Biochemist: A loop tyrosine stands out at this site, meeting the binder through both hydrogen bonding and packing. It belongs to our target, a DUF1653 domain-containing protein from Bacillota.

The target sequence is: MERTVVNNAFYRHFKGGIYKVLFCAQRAEDESIVVVYEPQYAKGTYWTRDLEEFLSEVDHEKYPNISQKYRFEKI

The starting minibinder, 88 residues long, is: SIIEELKKAYEARDYKKFSKIFQKLQEARKAVNPEAFNDGDDDDDSSSSSSSSLSSEALEMKSALKKFTEEEWIKVIIMNDELSELQQ

The predicted pose of the binder on its target:
Amino acid sequence: MERTVVNNAFYRHFKGGIYKVLFCAQRAEDESIVVVYEPQYAKGTYWTRDLEEFLSEVDHEKYPNISQKYRFEKI
Amino acid sequence: SIIEELKKAYEARDYKKFSKIFQKLQEARKAVNPEAFNDGDDDDDSSSSSSSSLSSEALEMKSALKKFTEEEWIKVIIMNDELSELQQ
């Protein structure tokens, strides 16, 4: 069972920011998959992160008070 | 209330009015929780929030933020996204 992102869906970052995932794309240099997303506090800007990083879990040793399991969770 | 003003602006599809209020709420949220305005792990020293020299409007918005549930705030974000898409 593999996790993936849902296009055009909103995600909550564990620090409280809300982001809209648009779609995945491939980096031309190595064809790695990136998530293209838009911070809702800065609409009109688009960020990328590797898909595996976007789907990764919160580091609870660094953030022991964070209850959210994944760094981004779908709303 | 601020929630009622946002709702009226949304129903009228008045993005200019909606986004003005929305931006001020985002400024107040950034003063309370600046970490929410990036998705990075830790480029911060986390020693302080933003300055306490907020405008009087920002202070009113900070007080209004206490009346928002997370569900209400998420709905406001979705409304803003919808209205901004109509502007394009």

Structural biologist: That tyrosine is the target's Y41. Every structure and binding outcome here is a computer prediction, not a measurement. The binder meets the target mainly through a loop and helix 4, and each step is compared with the parent, the best design so far.

Biochemist: Take N80E/D81Y in helix 4. Binder N80 grazes target K43, while D81 rests on target F10 and forms salt bridges with K20 and K43, close to the like-charged E38. Is the variant predicted to bind less or more avidly?

Structural biologist: Far less avidly, by prediction. No reliable pose emerges, so the new contacts are unknown. Losing the salt bridges is a plausible cause, but the swaps can't be judged separately.

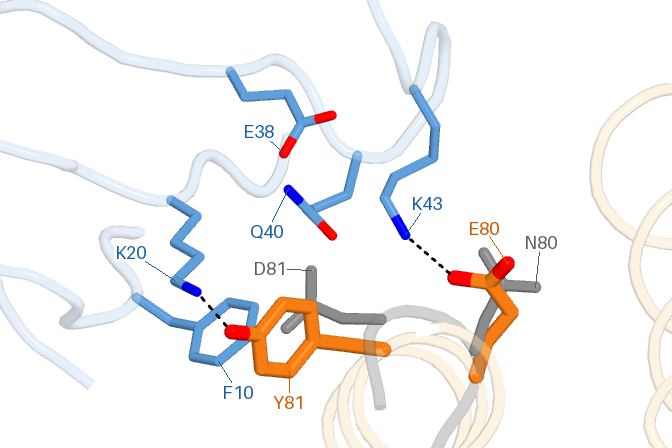
N80E/D81Y near target F10, K20, E38 and K43, with old side chains gray, new ones orange and target residues blue. Throughout, dashed lines are the polar contacts of just the one model drawn; the text goes by what most predictions agree on, which may be fewer bonds.

Biochemist: D81E keeps the charge facing those target lysines. If the binder carried it, would predicted binding get stronger?

Structural biologist: No, it is expected to weaken instead. E81 retains the salt bridges and the F10 contact, and binder I77 now reaches F10 too, so the contacts don't explain the loss. Perhaps the longer side chain fits less comfortably.

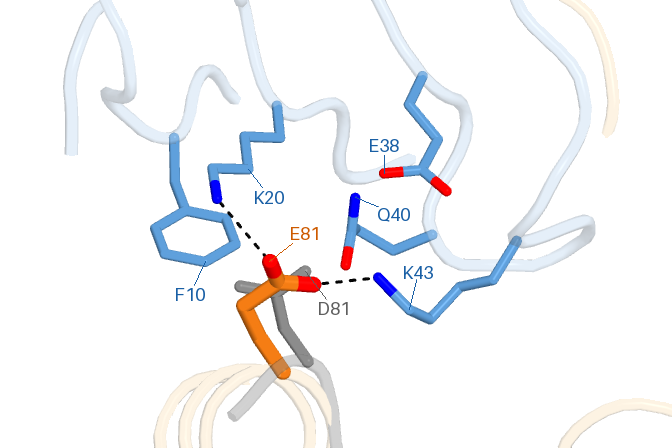
D81E beside target F10, K20, E38 and K43.

Biochemist: Binder S84, also in helix 4, lies against target K43. Is complex formation favoured or disfavoured by S84Y?

Structural biologist: Favoured in the prediction, and this becomes the parent. Y84 still meets K43, although binder E85 loses its salt bridge to target K20. An aromatic ring probably offers the lysine a broader surface than serine does.

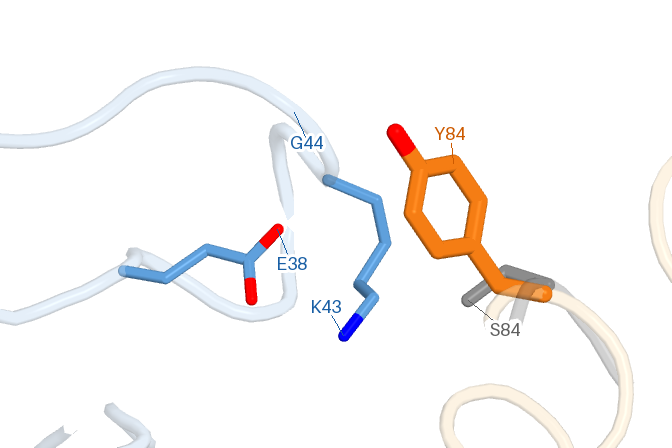
S84Y with target E38, K43 and G44.

Biochemist: Does Y84L, replacing that ring against target K43, reduce binding?

Structural biologist: Yes, predicted binding falls sharply. L84 still touches K43, but binder D81 no longer packs against that lysine. Hydrophobic bulk alone seems insufficient; a flat ring, which can also attract a positive charge, may hold K43 better.

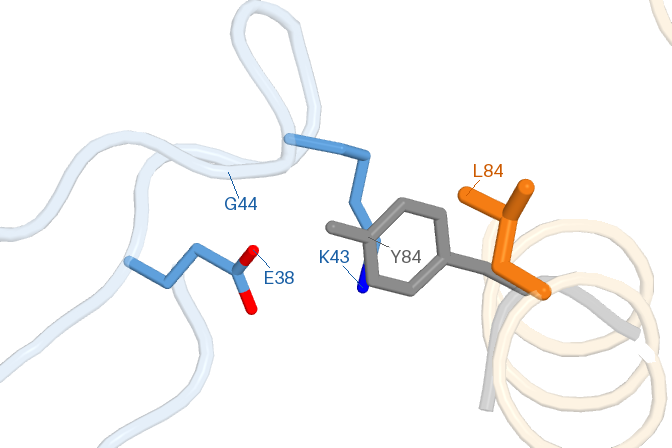
Y84L with target E38, K43 and G44.

Biochemist: D44, in the binder's loop, has no lasting contact with the target. Does the D44E variant bind less or more avidly than the parent?

Structural biologist: About equally, as modelled, so the parent stays. E44 finds no steady partner either, which probably explains it. The backbone of binder D39 gains a hydrogen bond to target R49 without evident benefit.

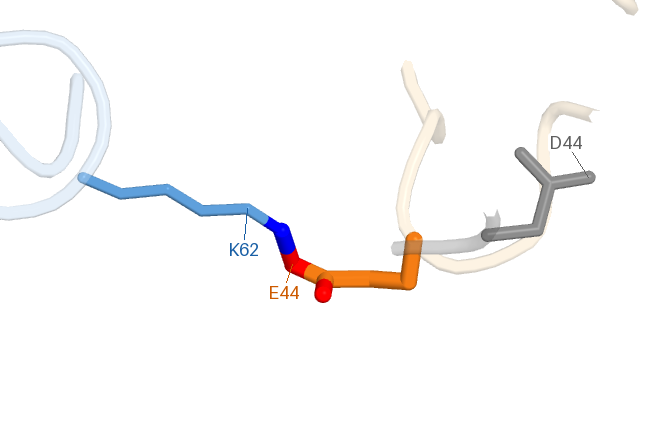
D44E shown with target K62.

Biochemist: Binder D81 sits against target F10 and pairs with K20 and K43. With D81R, would binding get stronger?

Structural biologist: No, it is predicted to weaken greatly, and the binder can't be placed with confidence. Putting a long, positive side chain between lysines likely turns attraction into repulsion.

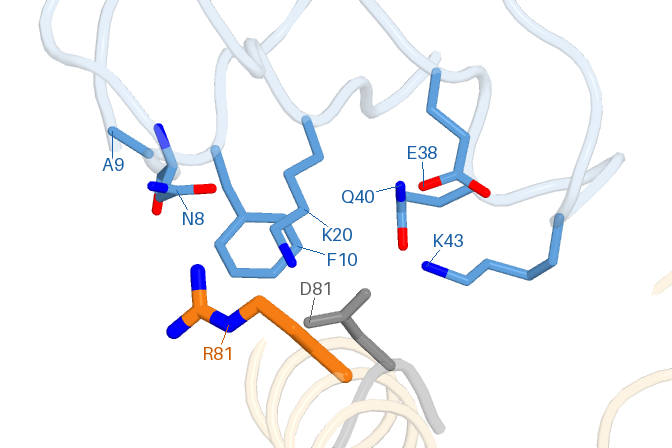
D81R laid onto the earlier design's pose, near target F10, K20, E38 and K43.

Biochemist: The binder's loop residue D39 starts out with partners including target H13, Y37 and R49, but in this parent it just leans on W47. Does D39S favour or disfavour the complex?

Structural biologist: Neither; predicted formation is essentially unaffected, and D39 stays. Serine also touches W47, so that contact apparently needs no negative charge.

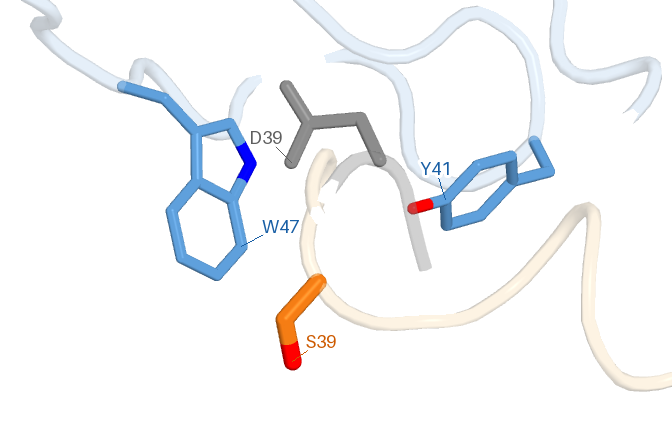
D39S near target Y41 and W47, with the old binder laid onto the new pose.

Biochemist: D81A removes the carboxylate that pairs with target K20 and K43. Does it reduce binding?

Structural biologist: Yes, computed binding drops. A81 keeps only target F10. Elsewhere, binder R29, D39 and G40 gain hydrogen bonds while N33 loses its own. I infer that this rearrangement can't make up for the missing salt bridges.

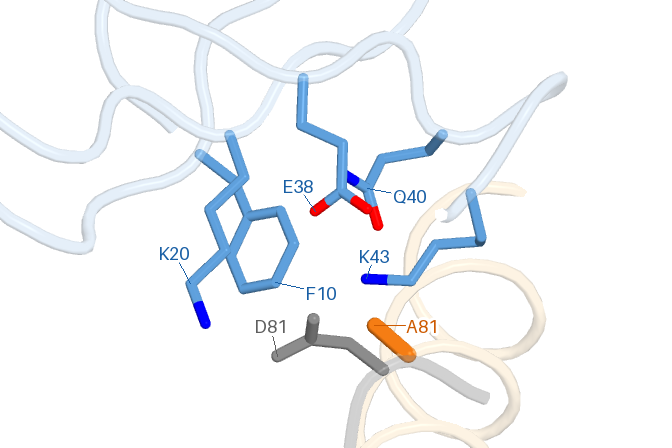
D81A beside target F10, K20, E38 and K43.

Biochemist: In the parent, D39 touches target W47, and I77 in helix 4 nestles against target F10, I18 and Q40. Would D39Y/I77L bind less or more avidly?

Structural biologist: Less avidly, the prediction says. Y39 lies against target P39, Y41 and W47, with backbone hydrogen bonds to Y19, Y37 and Y41, while L77 keeps only target I18. The helix may fit less well or the loop may be displaced; either swap could be responsible.

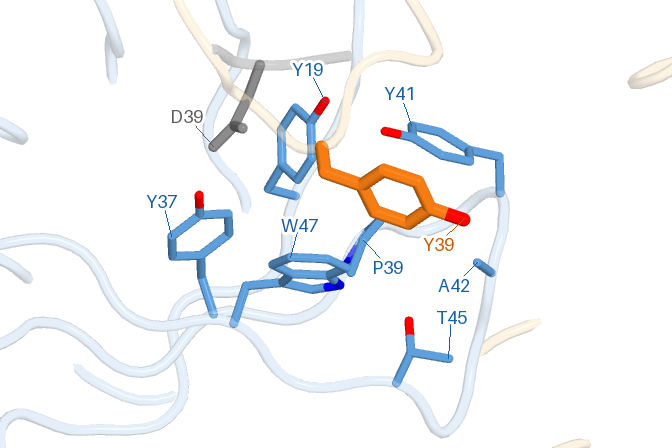
D39Y among target Y19, Y37, P39, Y41 and W47.

Biochemist: I77A/E82M trims that same isoleucine and changes binder E82, which has no steady target partner. Would binding get stronger?

Structural biologist: No, it weakens in the model. A77 loses target F10 and only skims I18 and Q40, while M82 stays unengaged. Lost hydrophobic packing is a reasonable guess, though not isolated here. Binder E70 reaches target R12 and E85 pairs with target K20, evidently without compensating.

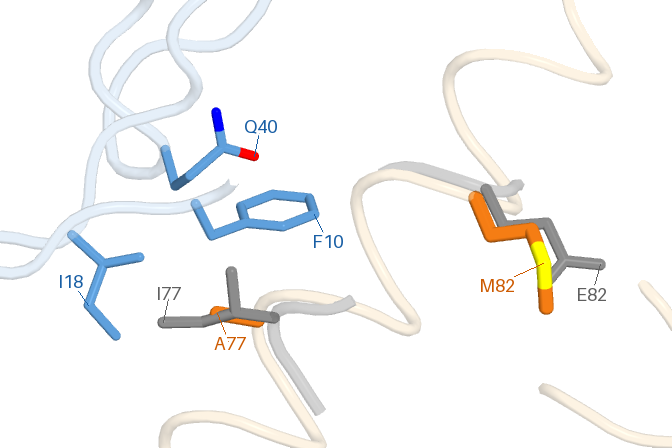
I77A/E82M with target F10, I18 and Q40.

Biochemist: In the binder's loop, E35 rests against target K15, and D42 makes a backbone hydrogen bond to target Y63. Is complex formation favoured or disfavoured by E35G/D42E?

Structural biologist: Predicted to be favoured, so both swaps join Y84 in the parent. G35 and E42 only brush those partners, but binder N38 and G40 gain hydrogen bonds to target K15, and D39 to target R71. Glycine's flexibility might let the loop settle, although this step can't assign credit to either swap.

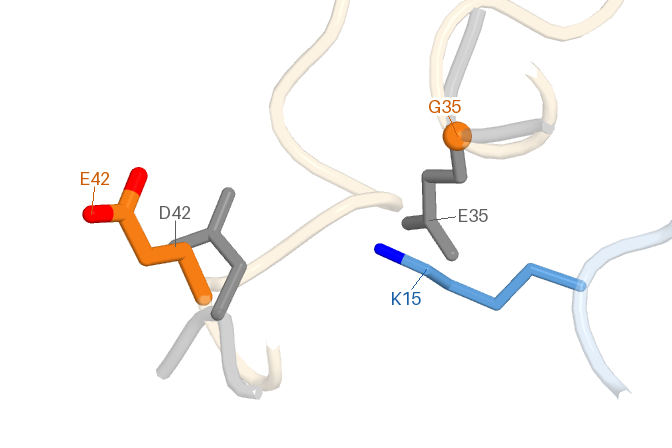
E35G/D42E shown with target K15.

Biochemist: Binder E42 now lightly touches target Y63, and E85 sits near the like charge of target E38. Does E42R/E85D reduce binding?

Structural biologist: Yes, it lowers predicted binding. R42 has no stable contact, D85 forms a salt bridge with target K20, and binder N38 loses its hydrogen bond to target K15. Arginine may be unwelcome near this basic patch, but the shorter acid at 85 could also contribute.

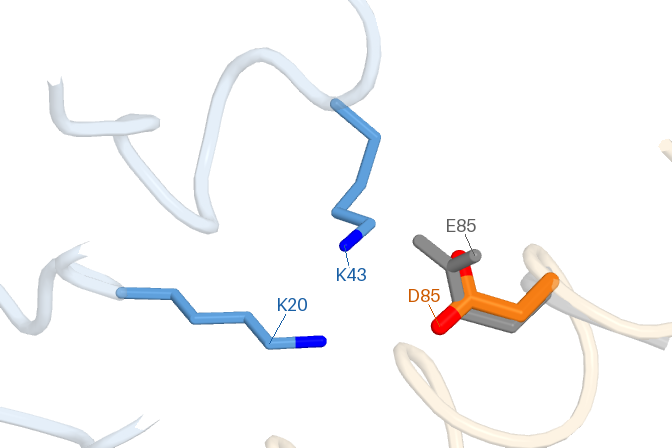
E85D near target K20 and K43.

Biochemist: Binder G40 makes a backbone hydrogen bond to target K15, and Y84 lies along target K43. Does G40S/Y84W bind less or more avidly than the parent?

Structural biologist: About as avidly, by prediction, so neither swap is kept. S40 preserves the backbone bond, and W84 covers target K43 and G44. That fits the idea that an aromatic ring suits 84, unless the swaps offset each other.

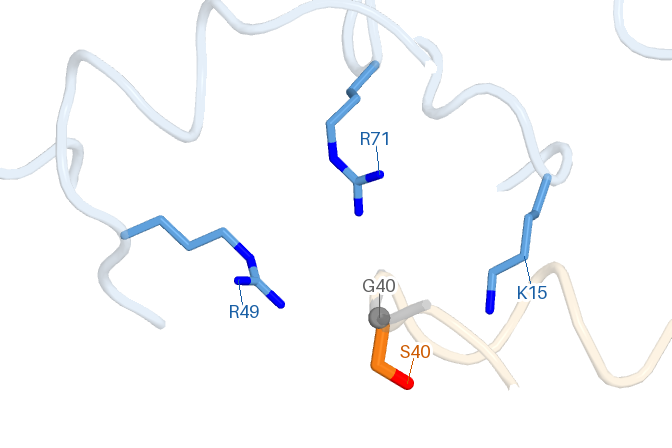
G40S with target K15, R49 and R71.

Biochemist: If the binder carried E42Y, replacing the glutamate that brushes target Y63, would binding strengthen?

Structural biologist: No, modelled binding stays about the same, and E42 remains. Y42 meets target F14, K15 and Y63, with a backbone hydrogen bond to Y63, while binder G35 and D41 gain backbone bonds to K15. The added contacts bring no clear benefit, for reasons the structure doesn't reveal.

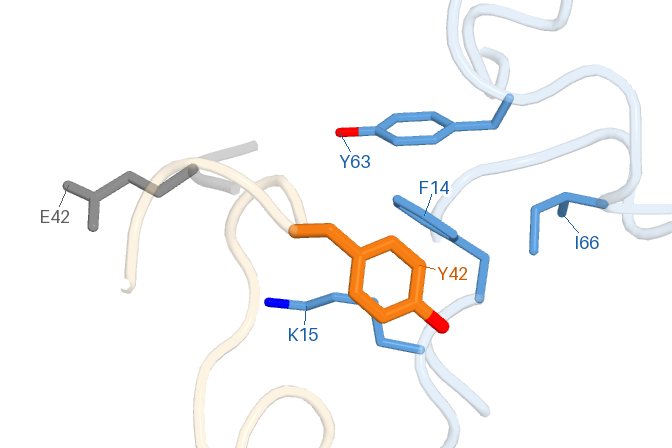
E42Y near target F14, K15, Y63 and I66, with the old binder laid onto the new pose.

Biochemist: R29, in the binder's helix 2, scarcely reaches target G16. Does R29I favour or disfavour complex formation?

Structural biologist: It is computed to disfavour it. I29 makes no persistent target contact, though binder I74 gains one with target I18. Arginine can hydrogen-bond to the G16 backbone, as it does in the D81A variant, and isoleucine's side chain can't, which may be the cost.

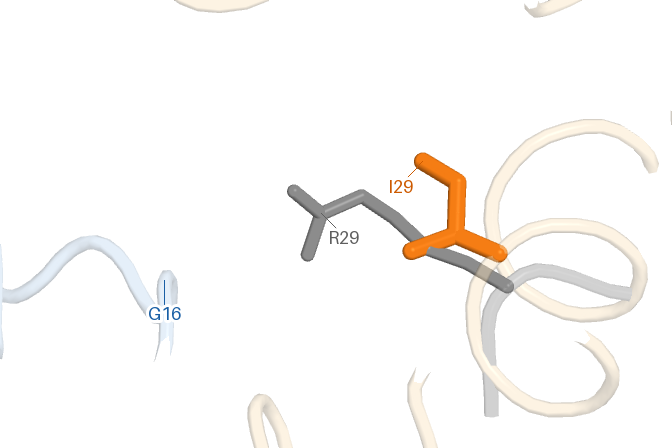
R29I shown with target G16.

Biochemist: Binder I77 currently sits against target I18 and Q40. Does I77V reduce binding?

Structural biologist: No, it increases predicted binding, and V77 enters the parent. Valine keeps both partners, and binder G35 gains a backbone hydrogen bond to target K15. The local contacts don't explain the gain, but a smaller side chain that is still beta-branched may seat the helix better.

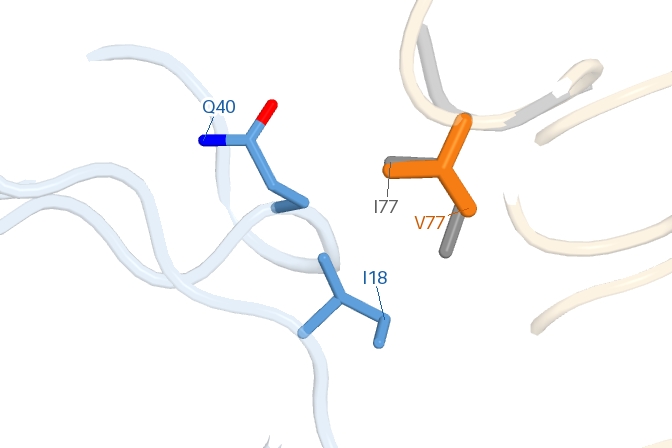
I77V against target I18 and Q40.

Biochemist: In this parent, N38 hydrogen-bonds to target K15 and Y41. Binder E42 forms a salt bridge with K15 and backbone bonds to target K62 and Y63. Would N38G/E42D bind less or more avidly?

Structural biologist: Much less avidly, according to the prediction. G38 makes only glancing contacts, and D42 pairs with target R71 instead. Binder N33, G35 and A36 also lose their hold on target K15 and G16. The network around K15 seems to unravel, though neither swap is isolated.

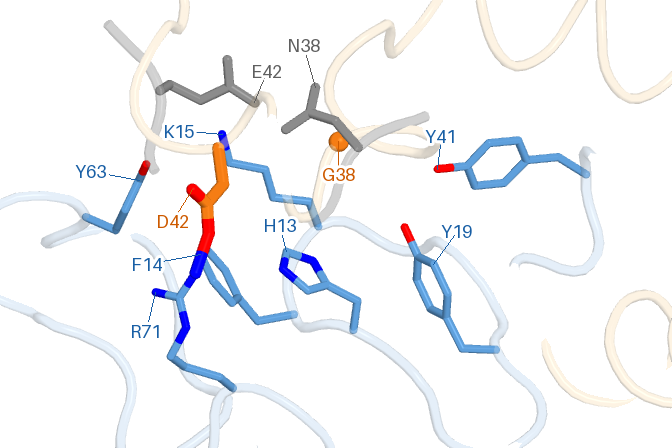
N38G/E42D among target H13, K15, Y41, Y63 and R71.

Biochemist: Which design comes out best overall?

Structural biologist: The one carrying E35G/D42E/I77V/S84Y. It is predicted to bind far better than the start, with a confidently modelled interface.

Its sequence is: SIIEELKKAYEARDYKKFSKIFQKLQEARKAVNPGAFNDGDEDDDSSSSSSSSLSSEALEMKSALKKFTEEEWIKVVIMNDELYELQQ

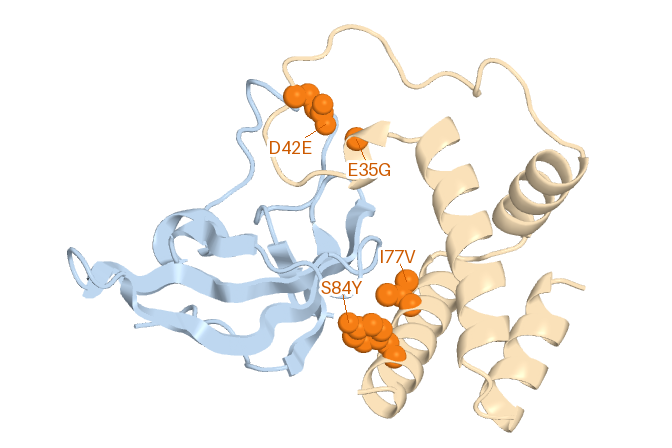
The whole final complex, with the target pale blue, the binder pale orange and the E35G/D42E/I77V/S84Y positions as orange spheres.

Biochemist: So what does this target want from a binder?

Structural biologist: On helix 4, the predictions favour aspartate at 81 between target K20 and K43, an aromatic ring at 84 against K43, and compact valine at 77 against I18 and Q40. Binder I74 and I78 add hydrophobic contacts, and Q26 and F37 meet target Y41, though none of these is varied.

They also favour arginine at binder position 29, near target G16, and a loop that hydrogen-bonds around target K15, with G35, N38 and E42 supported as a group. Binder positions 39, 42 and 44 tolerate serine, tyrosine and glutamate respectively. The predictions argue against lengthening, removing or reversing the charged side chain at 81, leucine at 84, isoleucine at 29, and shortening 38 and 42 together.